Varying an antibody Fv against MazF

The starting design is an antibody Fv that sits across strands and neighboring loops of MazF, a bacterial mRNA interferase. All structures and binding effects described here are computed predictions, not measurements.

Target sequence: MSWRRFDIYLVNPEAALAEGHKGRPCVIVSPDEMNVQINTVIVAPLTTRGRAYPTRIPCHVAGKDSFIVLDQLRTVEKSRLTRRLGRLPQPSQVLLLEALAELFAE

Starting design: VH: EVQLVQSGAEVKKPGSSVKVSCKASGYTFNDLLMHWVRQAPGQGLEWIGEISHEDGETNYNQKFKDRATLTVDKSTSTAYMELSSLRSEDTAVYYCARPSPDFSKGLGFAIWGQGTLVTVSS VL: DIQMTQSPSSVSASVGDRVTITCKASQGIGNNLAWYQQKPGKSPKLLIYAAGNLESGVPSRFSDSGSGTDFTLTISSLQPEDFATYFCQQSNPNISTFGGGTKVEIK

Co-folded model of the target and the binder:
């Protein structure tokens, strides 16, 4: 199944067309029901920079300590997801969902 | 550093199955996909499919969908490709491959196994 | 599925020659293109990723150009170690497809 929640994709910048621009790794956070129905997904970037913060979930991805940056959620067109790289580890999936619930709670 | 070490060469009869293993050593990238590619003698590269080590989810080239089975064993950091109903045209070198762990390089397979020759003959 | 048409299938060239290899995608793939070099009996070696980015350790005589559907690999001055087969690849986003390959031979 394509475009699954918790899959990690390389996402092109909106303005980039080719020429040496590097994509950013992002995690799909939108639910699978949405991902199959419309031409966009909601993603959170992964970064190796920064410090722990309630909206920045620590994870270990591809041998590097990283953060899932929930304060930078974005809706992106599926055409910008250029390559599936992998999938977020299960413990990080749990933390991600807990943080999303907290972020949007009253 | 990641190395991918594959099982040894195999000789099979038509109609049988083969299962090729690919063990990741050095460092395990359970969050990255494993890809399988084959190359018949004197021919080009042909992508078979990919599997997530994290949950075993697969994506296949339609050509192989009914005959190929990709699996993983997380405890041993080993991926497997099984091809059933073998024919002479399945004679090929079978490779496992992965993207670089450096996501800035993420569109190509930077890490390849040494290849496994599978020969299908009567 | 996206088809990758690679041409020529082979080229005979001398050391010092400029060699040009093309790949054409059946639909737009943005910059999601890689180039590989393969010598007999060896695994493919990544040369260029994300169209235009040289892999570490790859000599600067290798370059590529193009976007969308039409891509070109150029070897500006062929060296003895460059006689090999070259493949393009796209991976957008869940299906990988390789070109048919181009064998670069000594003339």
């Amino acid at each position: 199944m394509s475009w699954r929640r918790f899959d990690i994709y390389l996402v092109n910048p909106e303005a980039a067309l080719a020429e040496g621009h590097k994509g950013r790794p992002c995690v799909i956070v939108s639910p699978d029901e949405m991902n199959v129905q419309i031409n966009t997904v909601i993603v959170a970037p992964l970064t190796t920079r920064g410090r722990a913060y309630p909206t920045r979930i620590p994870c270990h991805v591809a041998g590097k300590d990283s953060f899932i940056v929930l304060d930078q959620l974005r809706t992106v067109e599926k055409s910008r997801l250029t390559r599936r790289l992998g999938r977020l580890p299960q413990p990080s999936q749990v933390l991600l969902l807990e943080a999303l619930a907290e972020l949007f709670a009253e | 550093e990641v190395q991918l070490v594959q099982s040894g060469a195999e000789v099979k009869k038509p109609g049988s199955s083969v299962k090729v293993s690919c063990k990741a050593s050095g460092y395990t990238f359970n969050d990255l996909l494993m890809h399988w590619v084959r190359q018949a003698p004197g021919q080009g590269l042909e992508w078979i499919g990919e599997i997530s080590h994290e949950d075993g989810e697969t994506n296949y080239n339609q050509k192989f969908k009914d005959r190929a089975t990709l699996t993983v064993d997380k405890s041993t950091s080993t991926a497997y490709m099984e091809l059933s109903s073998l024919r002479s045209e399945d004679t090929a070198v079978y490779y496992c491959a992965r993207p670089s762990p450096d996501f800035s390089k993420g569109l190509g397979f930077a890490i390849w196994g040494q290849g496994t020759l599978v020969t299908v003959s009567s | 599925d996206i088809q990758m048409t690679q041409s020529p299938s082979s080229v005979s060239a001398s050391v010092g020659d400029r060699v040009t290899i093309t790949c054409k995608a059946s639909q737009g793939i943005g910059n999601n293109l890689a180039w590989y070099q393969q010598k007999p009996g060896k695994s493919p070696k990544l040369l260029i990723y994300a169209a235009g980015n040289l892999e570490s350790g790859v000599p600067s005589r290798f370059s590529d150009s193009g976007s969308g559907t039409d891509f070109t690999l150029t070897i500006s001055s062929l060296q003895p170690e460059d006689f090999a087969t070259y493949f393009c690849q796209q991976s957008n986003p869940n299906i990988s497809t390789f070109g048919g390959g181009t064998k670069v031979e000594i003339k």

Numbering is sequential along each chain. Heavy-chain Leu33 and light-chain Pro93 form backbone hydrogen bonds with target Leu85 and Arg84, respectively. Around them, heavy-chain Glu50 forms a salt bridge with target Arg84, and heavy-chain Asp55 pairs with target Arg4 and Arg87. This design is the first running best.

Round 1 tries light-chain N92G, and predicted affinity is lower. Asn92 only grazes target Leu81 and Thr82, yet the variant cannot be placed reliably. Glycine may make the loop too flexible.

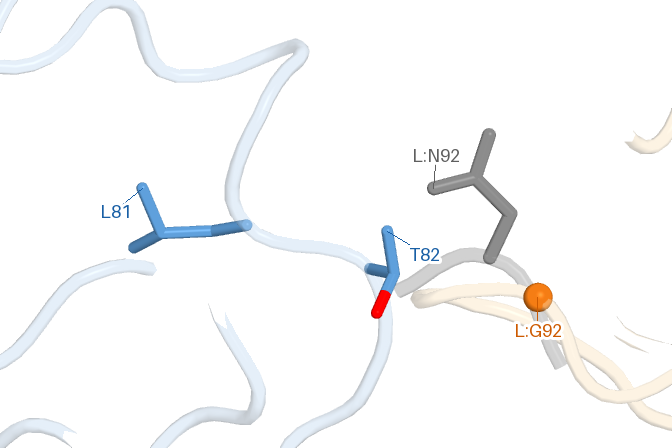
Light-chain N92G near target Leu81 and Thr82, with the old side chain gray, the new one orange and target residues blue. In every panel, a dashed line is a polar contact in that particular model; some don't hold up in repeat predictions, and the text doesn't count them.

In round 2, heavy-chain E54S is predicted to bind more weakly. Glu54 lies against target Arg87 and Pro89 and hydrogen-bonds to the Gln90 backbone. Serine may be too small to cover that surface, though its pose is uncertain.

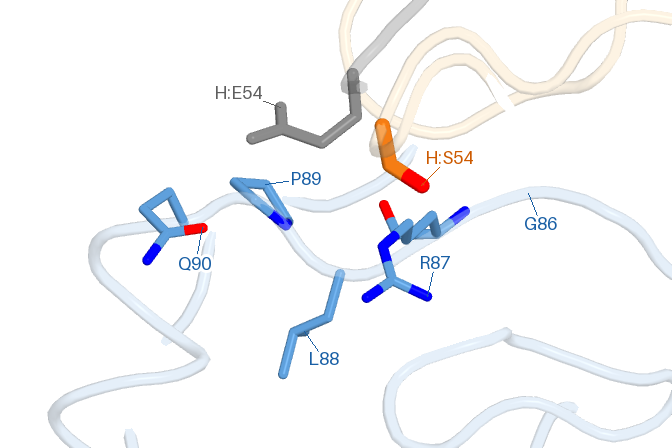
Heavy-chain E54S, laid onto the earlier design's pose, near target Arg87, Pro89 and Gln90.

With light-chain N92P in round 3, computed binding goes down and no dependable pose emerges. Asparagine's faint contacts explain little, but both glycine and proline alter backbone preferences, suggesting that loop shape matters here.

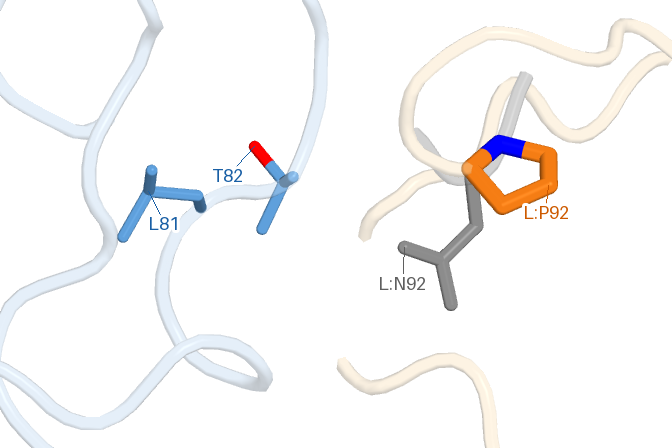
Light-chain N92P beside target Leu81 and Thr82.

Round 4 combines heavy-chain L33I and E54D, giving a poorer predicted binder with an unresolved pose. Leu33 rests along target Arg84, Leu85 and Gly86. Isoleucine branches nearer the backbone and aspartate has less reach than glutamate, so either could disturb the fit.

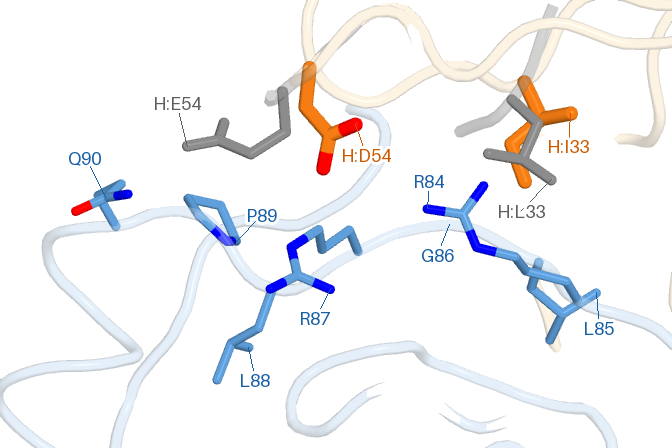
Heavy-chain L33I and E54D along target Arg84 through Gln90.

Round 5 brings light-chain N32L, and predicted binding is weaker. Asn32 hydrogen-bonds to the backbone of target Thr82. A leucine side chain cannot do this, a plausible cost, although the variant's placement is unclear.

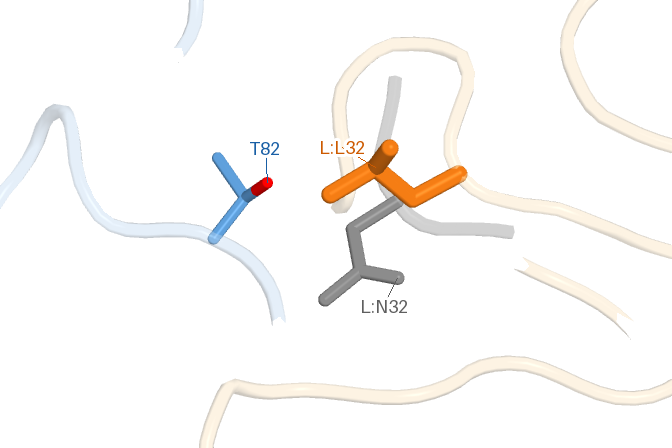
Light-chain N32L next to target Thr82.

For heavy-chain D31L with light-chain N32H, in round 6, predicted affinity is lower. Asp31 touches target Val61 and Pro89 and hydrogen-bonds to the Ala62 backbone. Both replacements thus change side chains that bond to target backbone, and neither can be singled out. The new contacts are uncertain.

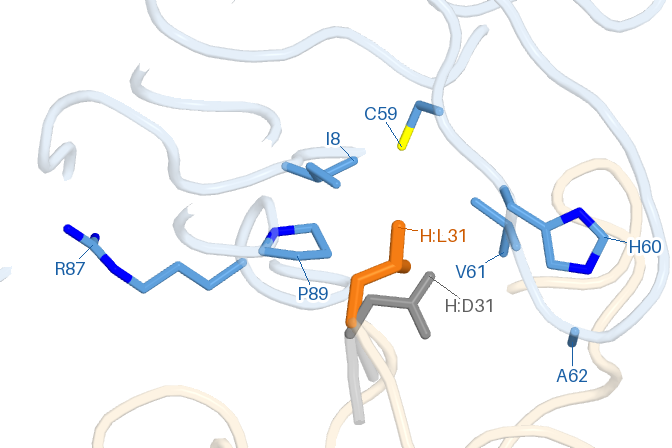
Heavy-chain D31L near target Val61, Ala62, Arg87 and Pro89.

Round 7 pairs heavy-chain P101L with light-chain N31I, and computed binding goes down. Pro101 rests on target Ala62, while Asn31 hydrogen-bonds to target Asn12 and the His21 backbone. Added bulk or lost polarity could be responsible, but there is no reliable pose to inspect. The start remains the running best.

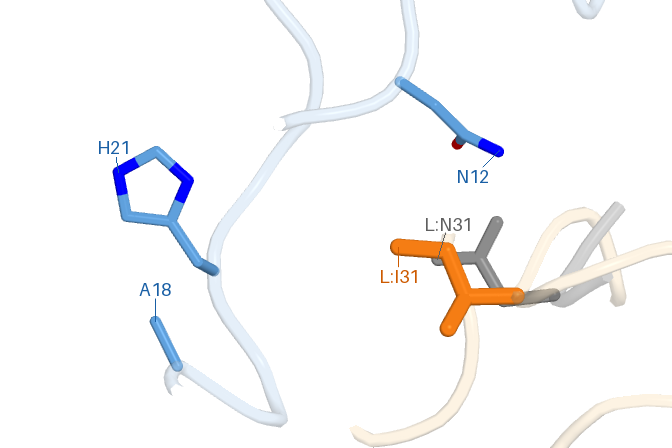
Light-chain N31I near target Asn12, Ala18 and His21.

In round 8, heavy-chain F103L is predicted to bind far more tightly. Phenylalanine touches target Pro25, Leu46, Val61, Ala62 and Leu85, whereas leucine keeps only Pro25 and Leu85. Elsewhere, target Arg83 gains a salt bridge with heavy-chain Glu50 and a hydrogen bond with the light-chain Pro93 backbone. A smaller hydrophobic side chain may let the wider interface settle. This variant becomes the running best.

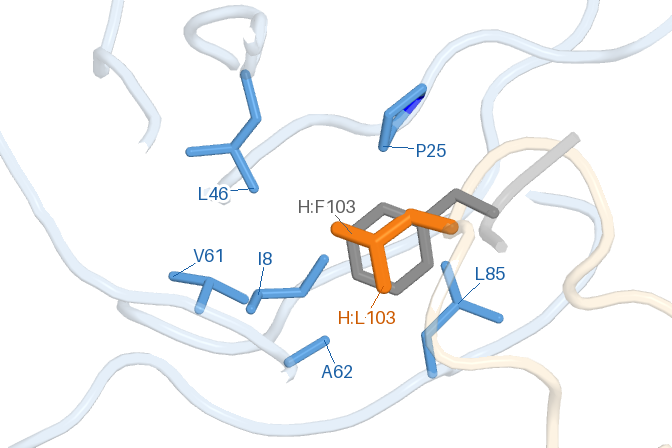
Heavy-chain F103L among target Pro25, Leu46, Val61, Ala62 and Leu85.

Round 9 tries heavy-chain L33Q, and predicted affinity is much lower, with no trustworthy pose. Leucine covers target Arg84 through Gly86 while pairing with the Leu85 backbone. Polar glutamine probably suits this close packing poorly.

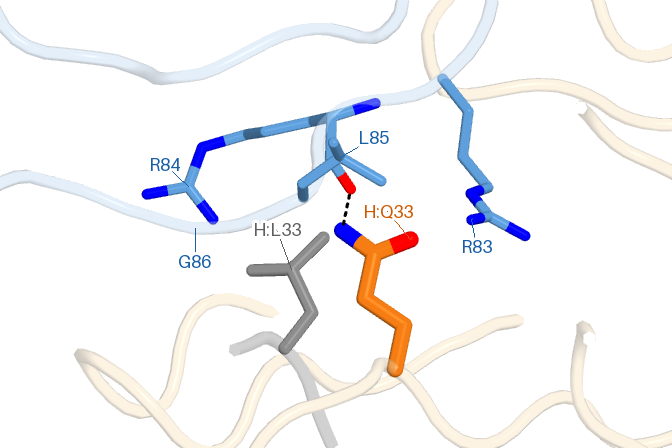
Heavy-chain L33Q beside target Arg83 through Gly86.

With heavy-chain E54I in round 10, predicted binding is about the same. Isoleucine loses the bond to target Gln90 but still lies against Arg87 and Pro89. Elsewhere, heavy-chain Leu32 reaches target Leu85 and light-chain Asn53 bonds to the target Gly20 backbone, while light-chain Pro93 loses its bond to target Arg83. Taken with serine's result, this suggests that bulk matters more here than charge. Glutamate stays.

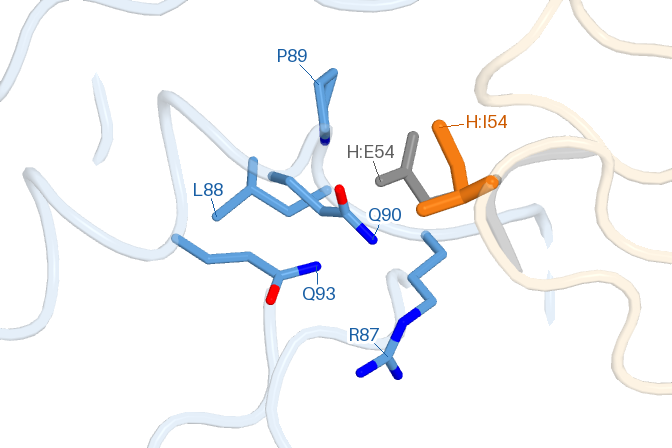
Heavy-chain E54I near target Arg87, Pro89 and Gln90.

Round 11, heavy-chain L107N, leaves predicted affinity essentially unchanged. Leucine touches target Leu10 and Arg83, and asparagine retains only Arg83, so the Leu10 contact appears to contribute little. The running best keeps leucine.

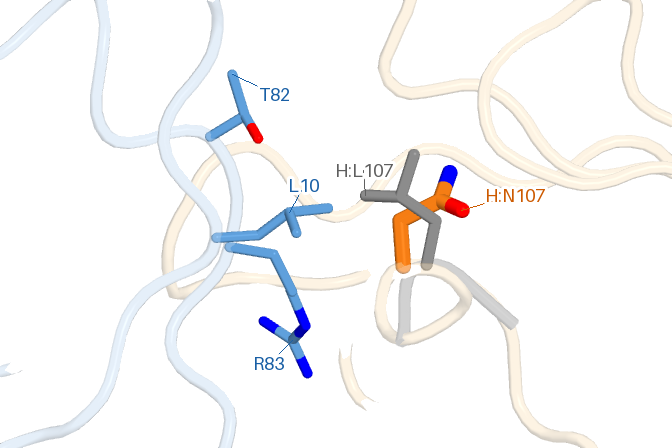
Heavy-chain L107N near target Leu10, Thr82 and Arg83.

Round 12 introduces heavy-chain P99V, and computed binding goes up. Both side chains merely brush target Leu85, so direct contact does not explain the gain. Heavy-chain Leu107 now reaches target Thr82, perhaps because removing proline lets their shared loop adjust. P99V is carried forward.

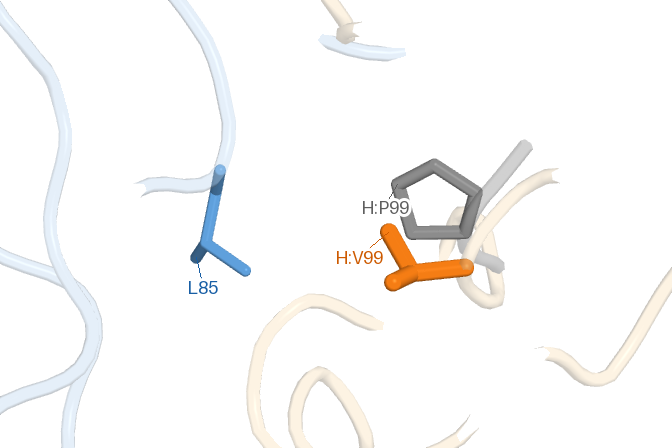
Heavy-chain P99V beside target Leu85.

Heavy-chain L103P, in round 13, gives a far poorer predicted binder that cannot be positioned with confidence. Leucine sits against target Pro25 and Leu85. Proline may fall short of this hydrophobic patch or bend the loop away from it.

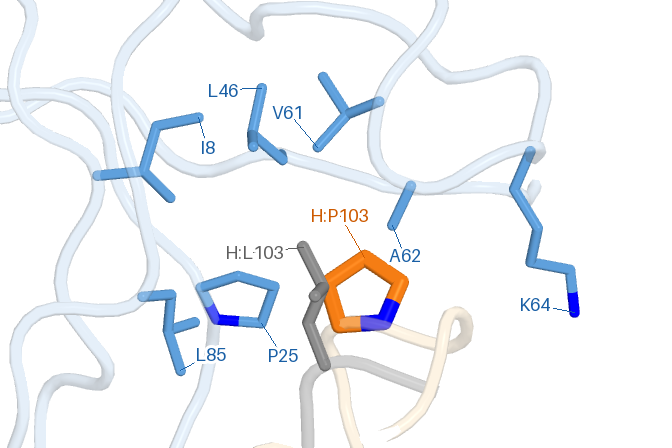
Heavy-chain L103P near target Pro25, Leu46 and Leu85.

Round 14 combines heavy-chain E57D with light-chain N94H, and predicted binding is stronger. In the running best, Glu57 pairs with target Arg4 and hydrogen-bonds to the Met1 backbone. Aspartate gives up Met1, keeps Arg4 and adds a salt bridge to Arg84. Where Asn94 hydrogen-bonds to target Ser2, histidine lays its ring against Ser2, Trp3, Tyr9 and Arg84 and hydrogen-bonds to Tyr9. Either replacement could supply the gain, and both enter the running best.

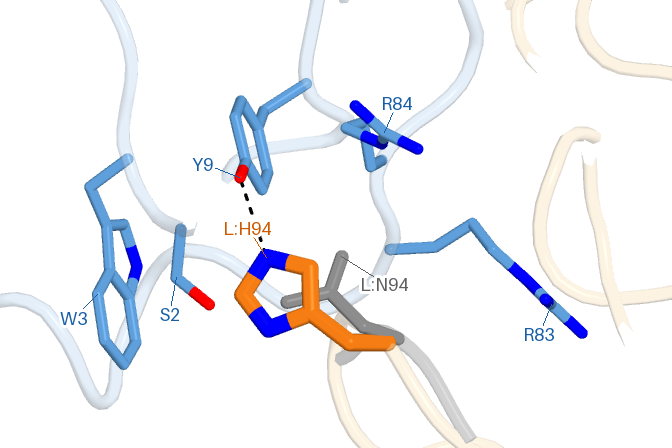
Light-chain N94H among target Ser2, Trp3, Tyr9 and Arg84.

With heavy-chain D55L in round 15, predicted affinity is lower. Leucine still touches target Arg4 and Arg87 but cannot form aspartate's salt bridges, the likely cost. Heavy-chain Glu54 also loses contact with target Leu88 and Pro89, as does light-chain Asn53 with target Lys22.

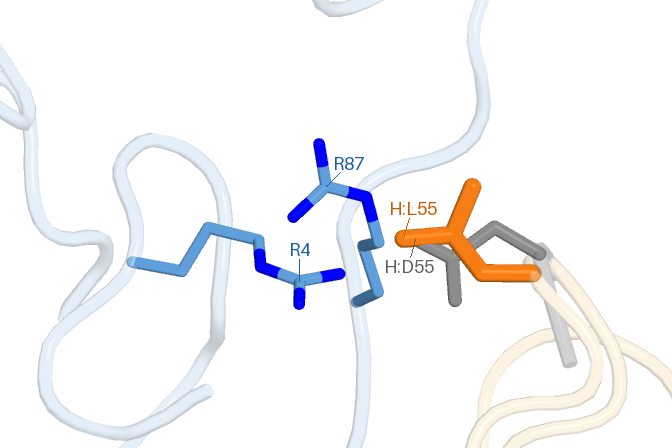
Heavy-chain D55L near target Arg4 and Arg87.

Round 16 tries heavy-chain D57N, and computed binding holds roughly steady. Asparagine loses the salt bridges but stays against target Arg4 and hydrogen-bonds to Arg84, while heavy-chain Glu54 slips off target Leu88. A neutral polar group seems sufficient, though the running best retains aspartate.

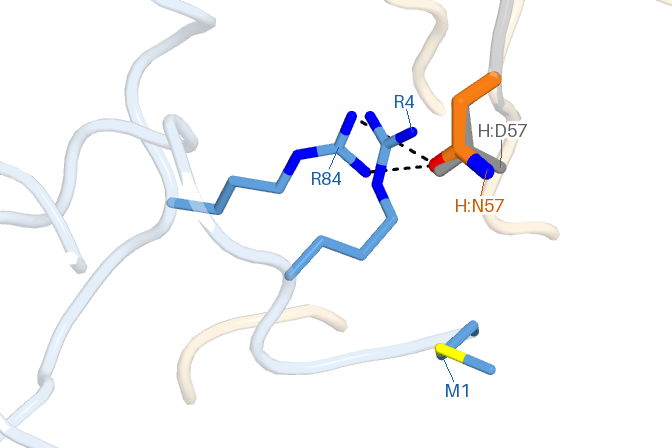
Heavy-chain D57N near target Met1, Arg4 and Arg84.

In round 17, the variant with heavy-chain L103E and L107S is predicted to bind more weakly. Leu103 by now touches target Pro25, Ala62 and Leu85, and glutamate keeps only Pro25. Leu107 touches target Leu10 and Thr82, whereas serine makes no lasting contact. Lost packing at either site may outweigh a new salt bridge between heavy-chain Asp102 and target Lys64. Neither replacement is kept.

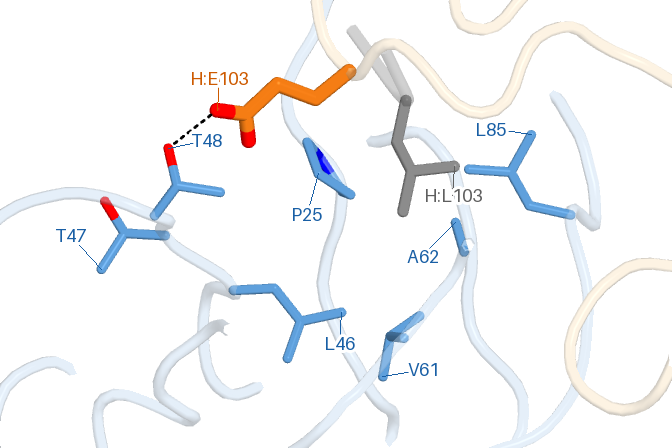
Heavy-chain L103E near target Pro25, Ala62 and Leu85.

The best design overall comes from round 14 and carries heavy-chain E57D, P99V and F103L with light-chain N94H. Its predicted affinity is far higher than the start's, and its interface is modelled with confidence.

Final design: VH: EVQLVQSGAEVKKPGSSVKVSCKASGYTFNDLLMHWVRQAPGQGLEWIGEISHEDGDTNYNQKFKDRATLTVDKSTSTAYMELSSLRSEDTAVYYCARVSPDLSKGLGFAIWGQGTLVTVSS VL: DIQMTQSPSSVSASVGDRVTITCKASQGIGNNLAWYQQKPGKSPKLLIYAAGNLESGVPSRFSDSGSGTDFTLTISSLQPEDFATYFCQQSNPHISTFGGGTKVEIK

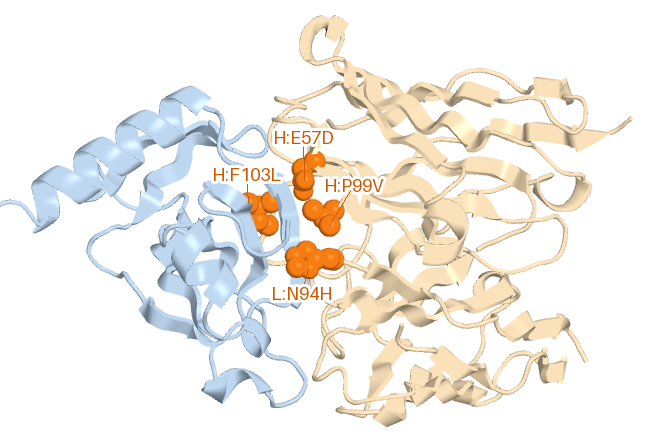
The final complex, with the target pale blue, the binder pale orange and side chains that differ from the start as orange spheres.

Against this face of MazF, the predictions favor backbone pairing with target Arg84 and Leu85, supplied by light-chain Pro93 and heavy-chain Leu33, surrounded by partners for the target's arginines. Heavy-chain Glu50 and Asp55 provide salt bridges. Heavy-chain position 57 accepts aspartate or asparagine, and position 54 appears to need enough bulk to cover target Arg87 and Pro89.

They also favor leucine at heavy-chain 103, facing target Pro25 and Leu85, and valine at heavy-chain 99. Histidine at light-chain 94 is supported in combination with heavy-chain Asp57. Side chains that hydrogen-bond to target backbone look worth keeping at light-chain 32 and, on evidence from paired replacements only, at position 31 of both chains. The predictions argue against glycine or proline at light-chain 92 and, in the heavy chain, against glutamine at 33, serine at 54, leucine at 55, and phenylalanine or proline at 103.